# Nanobody designs against a Dyadobacter chenwenxiniae lipid-binding hydrolase

The starting design is a 121-residue nanobody that lays CDR3 across strands of a lipid-binding hydrolase from Dyadobacter chenwenxiniae and cups an adjoining loop.

Target: MKKYLLFSMLMLILGGCEKDNLPDKMPEVYVYANVNGEKFRYEGEEDYFAENKPWVPQFQLGAFLSDFEGLAFSTEDALSGKSQTLKINSATFSDSRYTEYSSGDYSNAGKPTNGKCTITHADNYVVEGTFYFDVYDEDGYGNKKLSIKDGRFRVKYN

Starting design: QVQLVESGGGLVQAGGSLRLSCAASGRTSSIYLTGWFRQAPGKEREFVAVVRFISGSVDYAHSVKGRFTISRDNAKNTVYLQMNSLKPEDTAVYYCAVRLNEGDVPMRIYWGQGTQVTVSS

Numbering is sequential along each chain. Binder Leu33, Phe37, Ala97 and Ile109 surround the target's loop residue Phe68, while binder Arg52 and Arg99 engage its neighbor Asp67. Binder Pro106 and Met107 rest on the strands.

All structures here are modeled, so every binding effect is a prediction, not a measurement. Each design modifies the template, meaning the best design so far.

## Pro106→Arg and Met107→Phe

Binder Pro106 lies against target Ala72, Phe73, Ser90 and Ala91, and Met107 against target Phe49 and Phe64. From what the model says, the pair likely enhances binding, and it enters the template. Arg106 forms a salt bridge with target Asp105, while Phe107 finds no lasting partner. The charge pairing may help, though neither swap is tested alone.

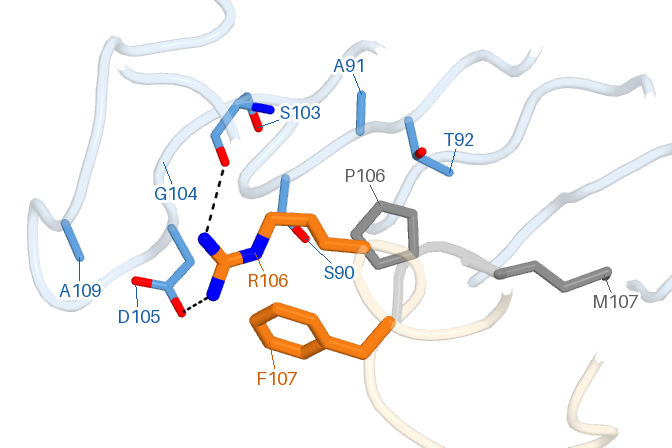
Pro106→Arg and Met107→Phe near target Ser90 and Asp105, with old side chains gray, new ones orange and target residues blue. Throughout, dashed lines are the polar contacts of just the one model drawn; a bond that most other predictions lack is treated as absent in the text.

## Arg108→Lys

In CDR3, Arg108 touches target Phe49 and hydrogen-bonds to target Gln60. By the model's reckoning, the lysine variant is a weaker binder than the template. Lys108 pairs with target Asp139, which apparently fails to repay the arginine's contacts and a lost salt bridge between binder Arg99 and target Asp47.

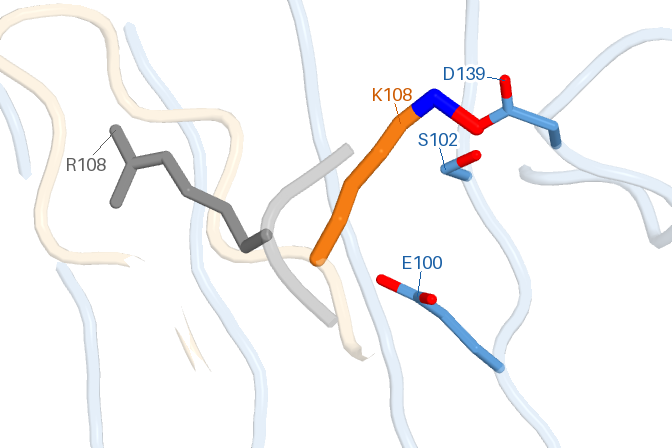
Arg108→Lys near target Glu100 and Asp139.

## Ala97→Ile

Ala97, at the base of CDR3, sits against target Phe68. The isoleucine variant is predicted to bind more weakly than the template. Ile97 keeps that contact, but the nanobody shifts and its Arg99 leaves target Asp47 and Phe64, suggesting too little room for a branched side chain.

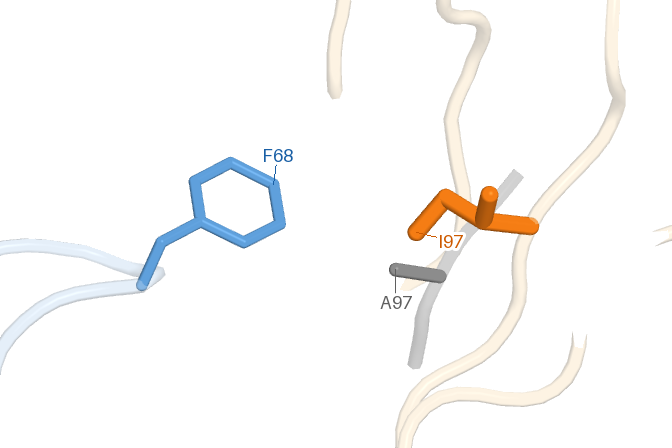
Ala97→Ile beside target Phe68.

## Asp104→Gly

In CDR3, Asp104 only grazes target Ser90. With glycine in place, the binder is predicted to underperform the template by a wide margin. Gly104 brushes target Phe49 and Gln60, and binder Ala97 and Arg99 each lose a contact. Glycine's flexibility may unsettle the whole loop.

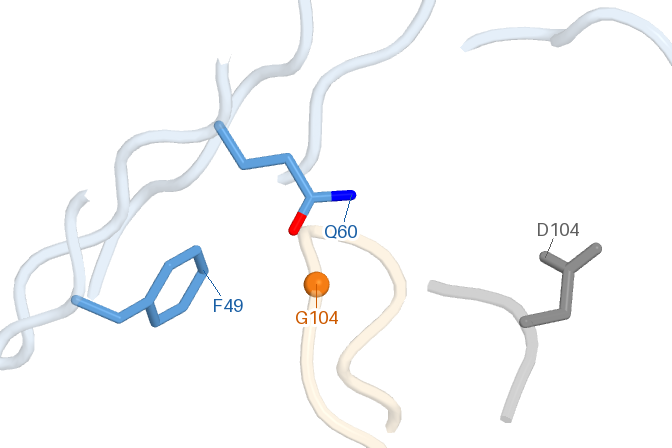
Asp104→Gly near target Phe49 and Gln60.

## Leu33→Val, Leu100→Ala and Arg108→Lys

Leu33 in CDR1 touches target Asp67 and Phe68, binder Leu100 has no stable contact, and Arg108 meets target Phe49 and Gln60. The model says these swaps likely enhance binding, and all three carry forward.

Val33 keeps the leucine's contacts, Lys108 pairs with target Asp139, and binder Asp104 gains hydrogen bonds to target Ser74 and Asn89. Since lysine alone is unfavorable, the gain seems to need one or both accompanying swaps.

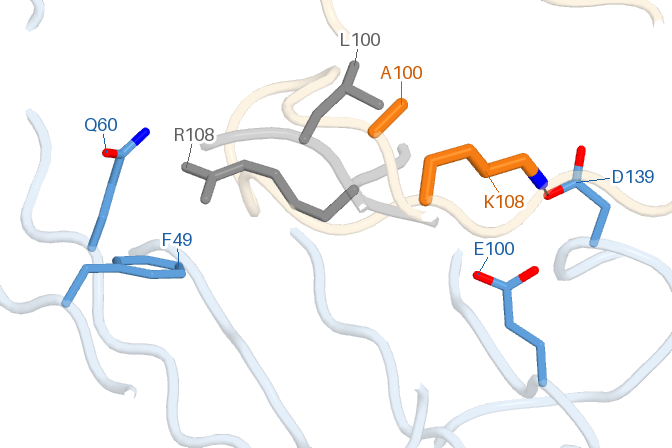
Arg108→Lys and Leu100→Ala with target Phe49, Gln60 and Asp139.

## Val98→Trp

Val98 in CDR3 skims target Phe68. The model reckons the tryptophan variant a weaker binder than the template. The large ring adds no packing, and binder Asp104 ends up near target Asp105, where like charges may repel.

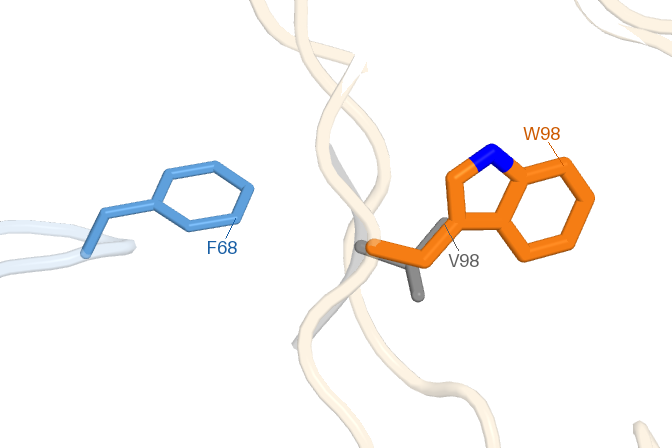
Val98→Trp near target Phe68.

## Arg106→Tyr and Ile109→Ser

Binder Arg106 now lies on target Phe49 and Gln60 and pairs with target Glu51. Ile109 touches target Phe68, its backbone bonding to target Glu100. This variant is expected to show weaker binding than the template.

Tyr106 meets target Ser90 and Asp105, and Ser109 adds a hydrogen bond to Glu100. Losing the salt bridge, the Phe68 contact and hydrogen bonds from binder Asp104 probably outweighs those gains.

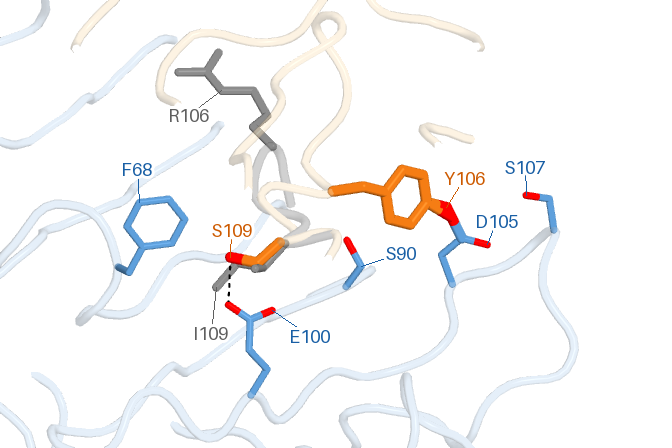
Arg106→Tyr and Ile109→Ser with target Phe68, Glu100 and Asp105.

## Val105→Ala

Val105 in CDR3 rests on target Ala72, Phe73 and Ser90. With alanine in place, the binder is predicted to outperform the template, and replaces it. Ala105 nestles among target Phe49, Gln60, Phe73 and Ser74, while binder Asp104 now bonds to target Ser74 and Ser90 through its backbone. The smaller side chain may let the loop settle closer.

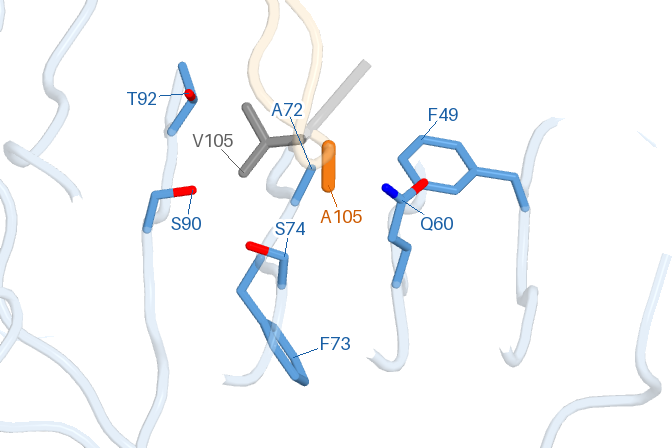
Val105→Ala among target Phe49, Gln60, Phe73 and Ser74.

## Thr34→Ile, Phe53→Trp and Ala105→Pro

Thr34 in CDR1 grazes target Phe68, Phe53 in CDR2 has no regular partner, and Ala105 sits by target Phe73. From what the model says, these swaps likely leave binding about the same, so the template stays. Ile34 and Trp53 add no contacts. Pro105 covers target Ala72, Phe73, Ser90 and Ala91, suggesting that another compact nonpolar residue can fit.

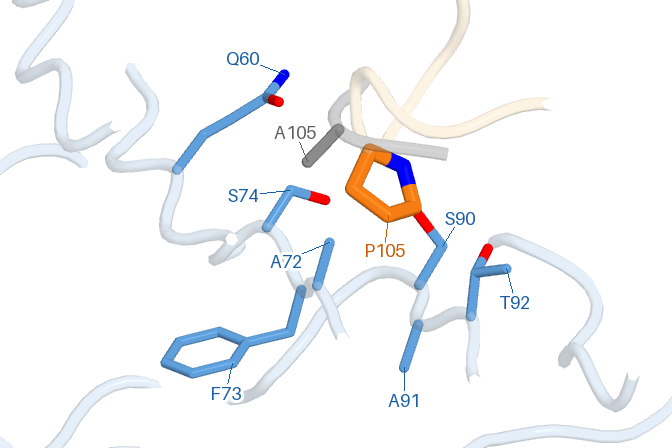
Ala105→Pro with target Ala72, Phe73 and Ser90.

## Thr28→Ile

Thr28 in CDR1 makes no sustained target contact. By the model's reckoning, the isoleucine variant binds far more weakly than the template. Ile28 also stays off the target, yet binder Arg99 and Asp104 lose interactions. The contacts do not explain this distant effect.

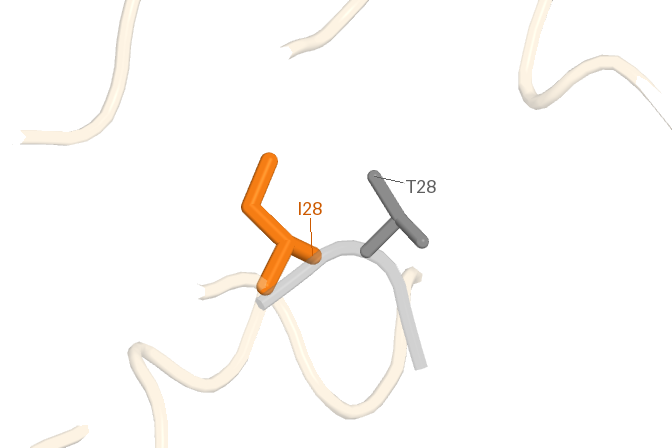
Thr28→Ile, with no target residue close enough to draw.

## Ala105→Ser

Binder Ala105 contacts target Phe49, Gln60, Phe73 and Ser74. The serine variant is predicted to show much weaker binding than the template. Ser105 merely brushes Gln60, and binder Asp104 loses its hydrogen bonds to the strands. A hydroxyl is probably costly to bury in this partly aromatic spot.

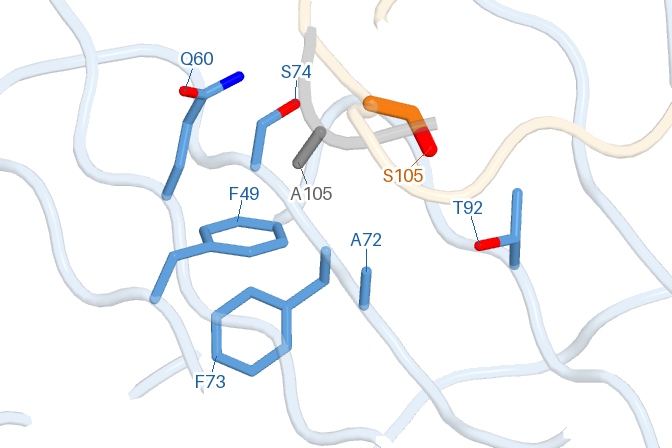
Ala105→Ser near target Phe49, Gln60 and Phe73.

## Val98→Glu, Asp104→Glu and Phe107→Leu

Binder Val98 skims target Phe68, and Asp104 bonds to target Gln58, Ser74 and Ser90. Phe107 by now occupies a broad target patch: Phe64, Gly70 to Ala72, and Thr92 to Ser94. With these swaps, predicted binding falls far below the template's.

Glu98 still hardly reaches the target, Glu104 keeps the backbone bonds, and Leu107 touches only target Phe49, Phe64 and Ala72. Poorer coverage of the patch is one plausible cause.

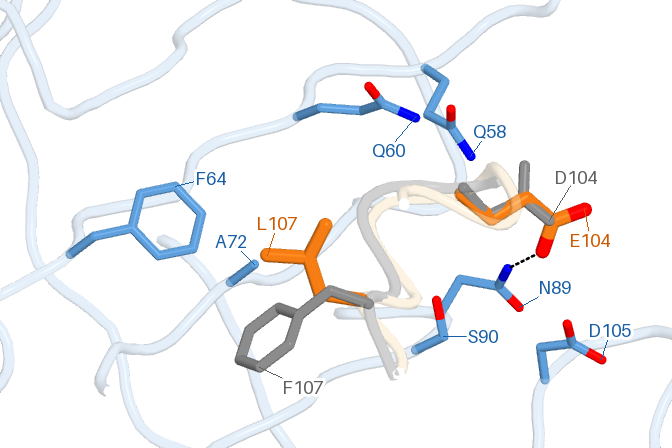
Phe107→Leu and Asp104→Glu with target Phe64, Ala72 and Ser90.

## Ala97→Gly, Arg99→Gln and Phe107→Asp

Binder Ala97 and Arg99 both touch target Phe68, with Arg99 also holding target Phe64 and the Asp67 backbone. Phe107 covers its strand patch. The model says this combination likely diminishes binding severely. No reliable placement emerges, perhaps because packing is stripped from both sites and a charge faces a largely nonpolar surface.

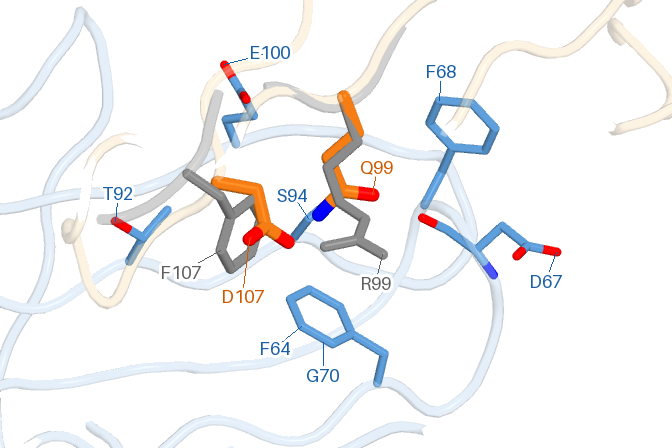
Phe107→Asp and Arg99→Gln overlaid on the template's pose near target Phe64 and Phe68.

## Ala105→Gln, Phe107→Trp and Lys108→Arg

Binder Ala105 and Phe107 lie on the strands, while Lys108 pairs with target Glu100 and Asp139. The model reckons this variant a far weaker binder than the template. Gln105 and Arg108 make only glancing contact, and Trp107 reaches just target Phe49, Phe64 and Ala72. Three larger side chains may overfill a close fit.

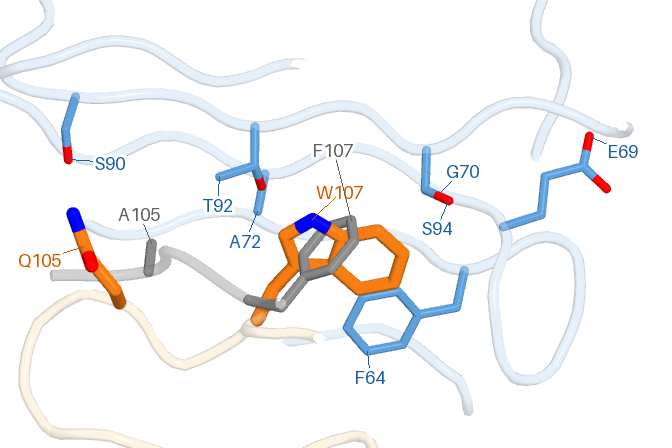
Phe107→Trp and Ala105→Gln with target Phe64, Ala72 and Ser90.

## Gly35→Val and Phe107→Ser

Gly35 in CDR1 lightly touches target Phe68, and Phe107 spans the patch beside target Phe64. This variant is expected to bind far more weakly than the template. Its position on the target is uncertain. Losing the ring, crowding Phe68 or both could be responsible.

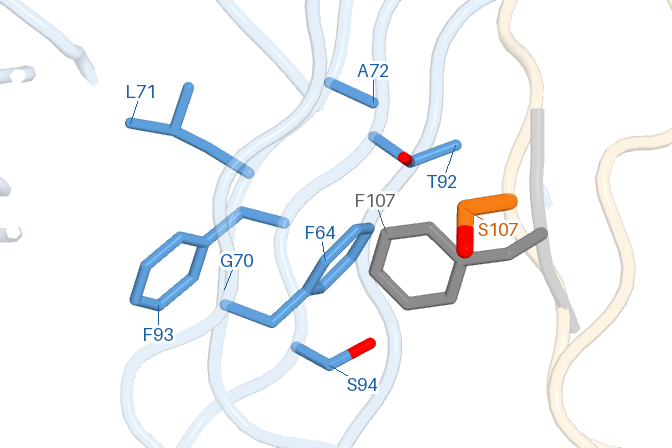
Phe107→Ser with target Phe64, Ala72 and Phe93.

## Ile109→Phe

Ile109 in CDR3 meets target Phe68 and Glu100. With phenylalanine in place, the binder is predicted to greatly underperform the template. Phe109 adds packing against target Ser94 and Glu100, but binder Lys108 loses its Glu100 salt bridge, and binder Arg99 and Trp111 leave target Phe68 and Tyr98, respectively. The ring seems to displace its neighbors.

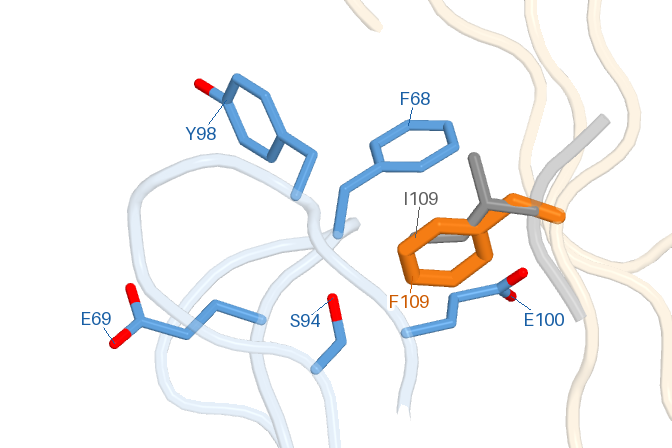
Ile109→Phe among target Phe68, Ser94 and Glu100.

## Tyr32→Glu

Tyr32 in CDR1 has no consistent target contact. From what the model says, glutamate likely enhances binding, and it joins the template. Glu32 has no steady partner either, so the contacts leave the gain unexplained.

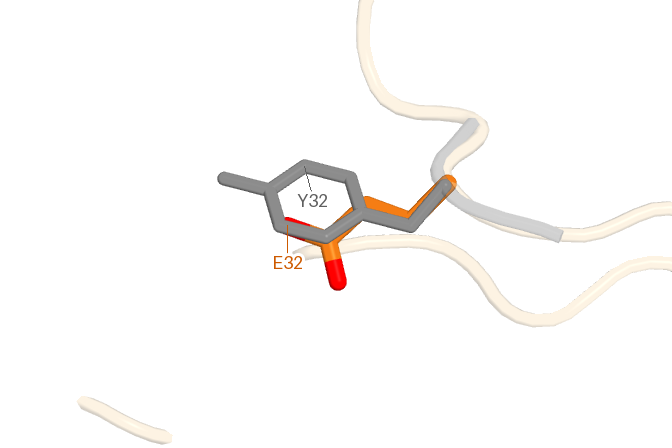
Tyr32→Glu, with no target residue near enough to show.

## Arg52→Met, Val98→Ile and Arg99→Glu

Arg52 in CDR2 forms a salt bridge with target Asp67. Val98 grazes target Phe68, and Arg99 holds target Phe64, Phe68 and the Asp67 backbone. By the model's reckoning, this variant is a much weaker binder than the template. It finds no dependable pose, plausibly because two positive charges vanish and a negative one appears beside an acidic loop.

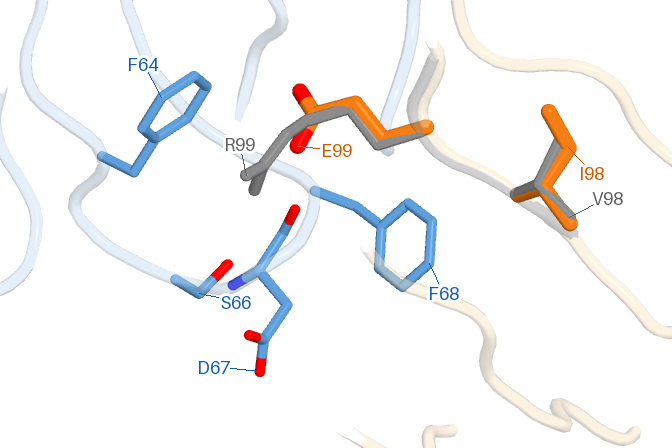
Arg99→Glu and Val98→Ile overlaid on the template's pose near target Asp67 and Phe68.

## What the target wants

The best design, predicted to bind far better than the start, carries Tyr32→Glu, Leu33→Val, Leu100→Ala, Val105→Ala, Pro106→Arg, Met107→Phe and Arg108→Lys.

Final design: QVQLVESGGGLVQAGGSLRLSCAASGRTSSIEVTGWFRQAPGKEREFVAVVRFISGSVDYAHSVKGRFTISRDNAKNTVYLQMNSLKPEDTAVYYCAVRANEGDARFKIYWGQGTQVTVSS

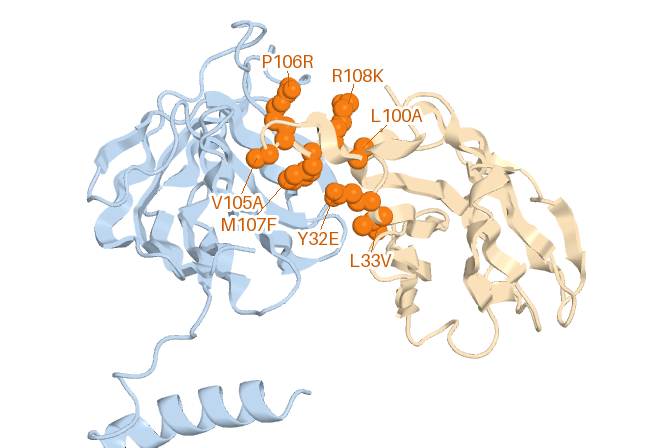
The final complex, with the target pale blue, the binder pale orange and changed side chains as orange spheres.

The predictions favor a snug nonpolar collar around target Phe68, built from binder Val33, Phe37, Ala97 and Ile109, with binder Arg52 and Arg99 holding target Asp67.

Along the strands, they favor backbone hydrogen bonds from binder Asp104, a compact nonpolar residue at 105 and phenylalanine at 107, although 107 only ever changes alongside other positions. Positive binder residues at 106 and 108 complement target Asp105, Glu100 and Asp139, with lysine at 108 favored only in combination.

They disfavor extra bulk at binder positions 97, 98 and 109, glycine at 104 and serine at 105. Positions outside the interface also need checking, since glutamate at 32 improves predicted binding and isoleucine at 28 sharply reduces it.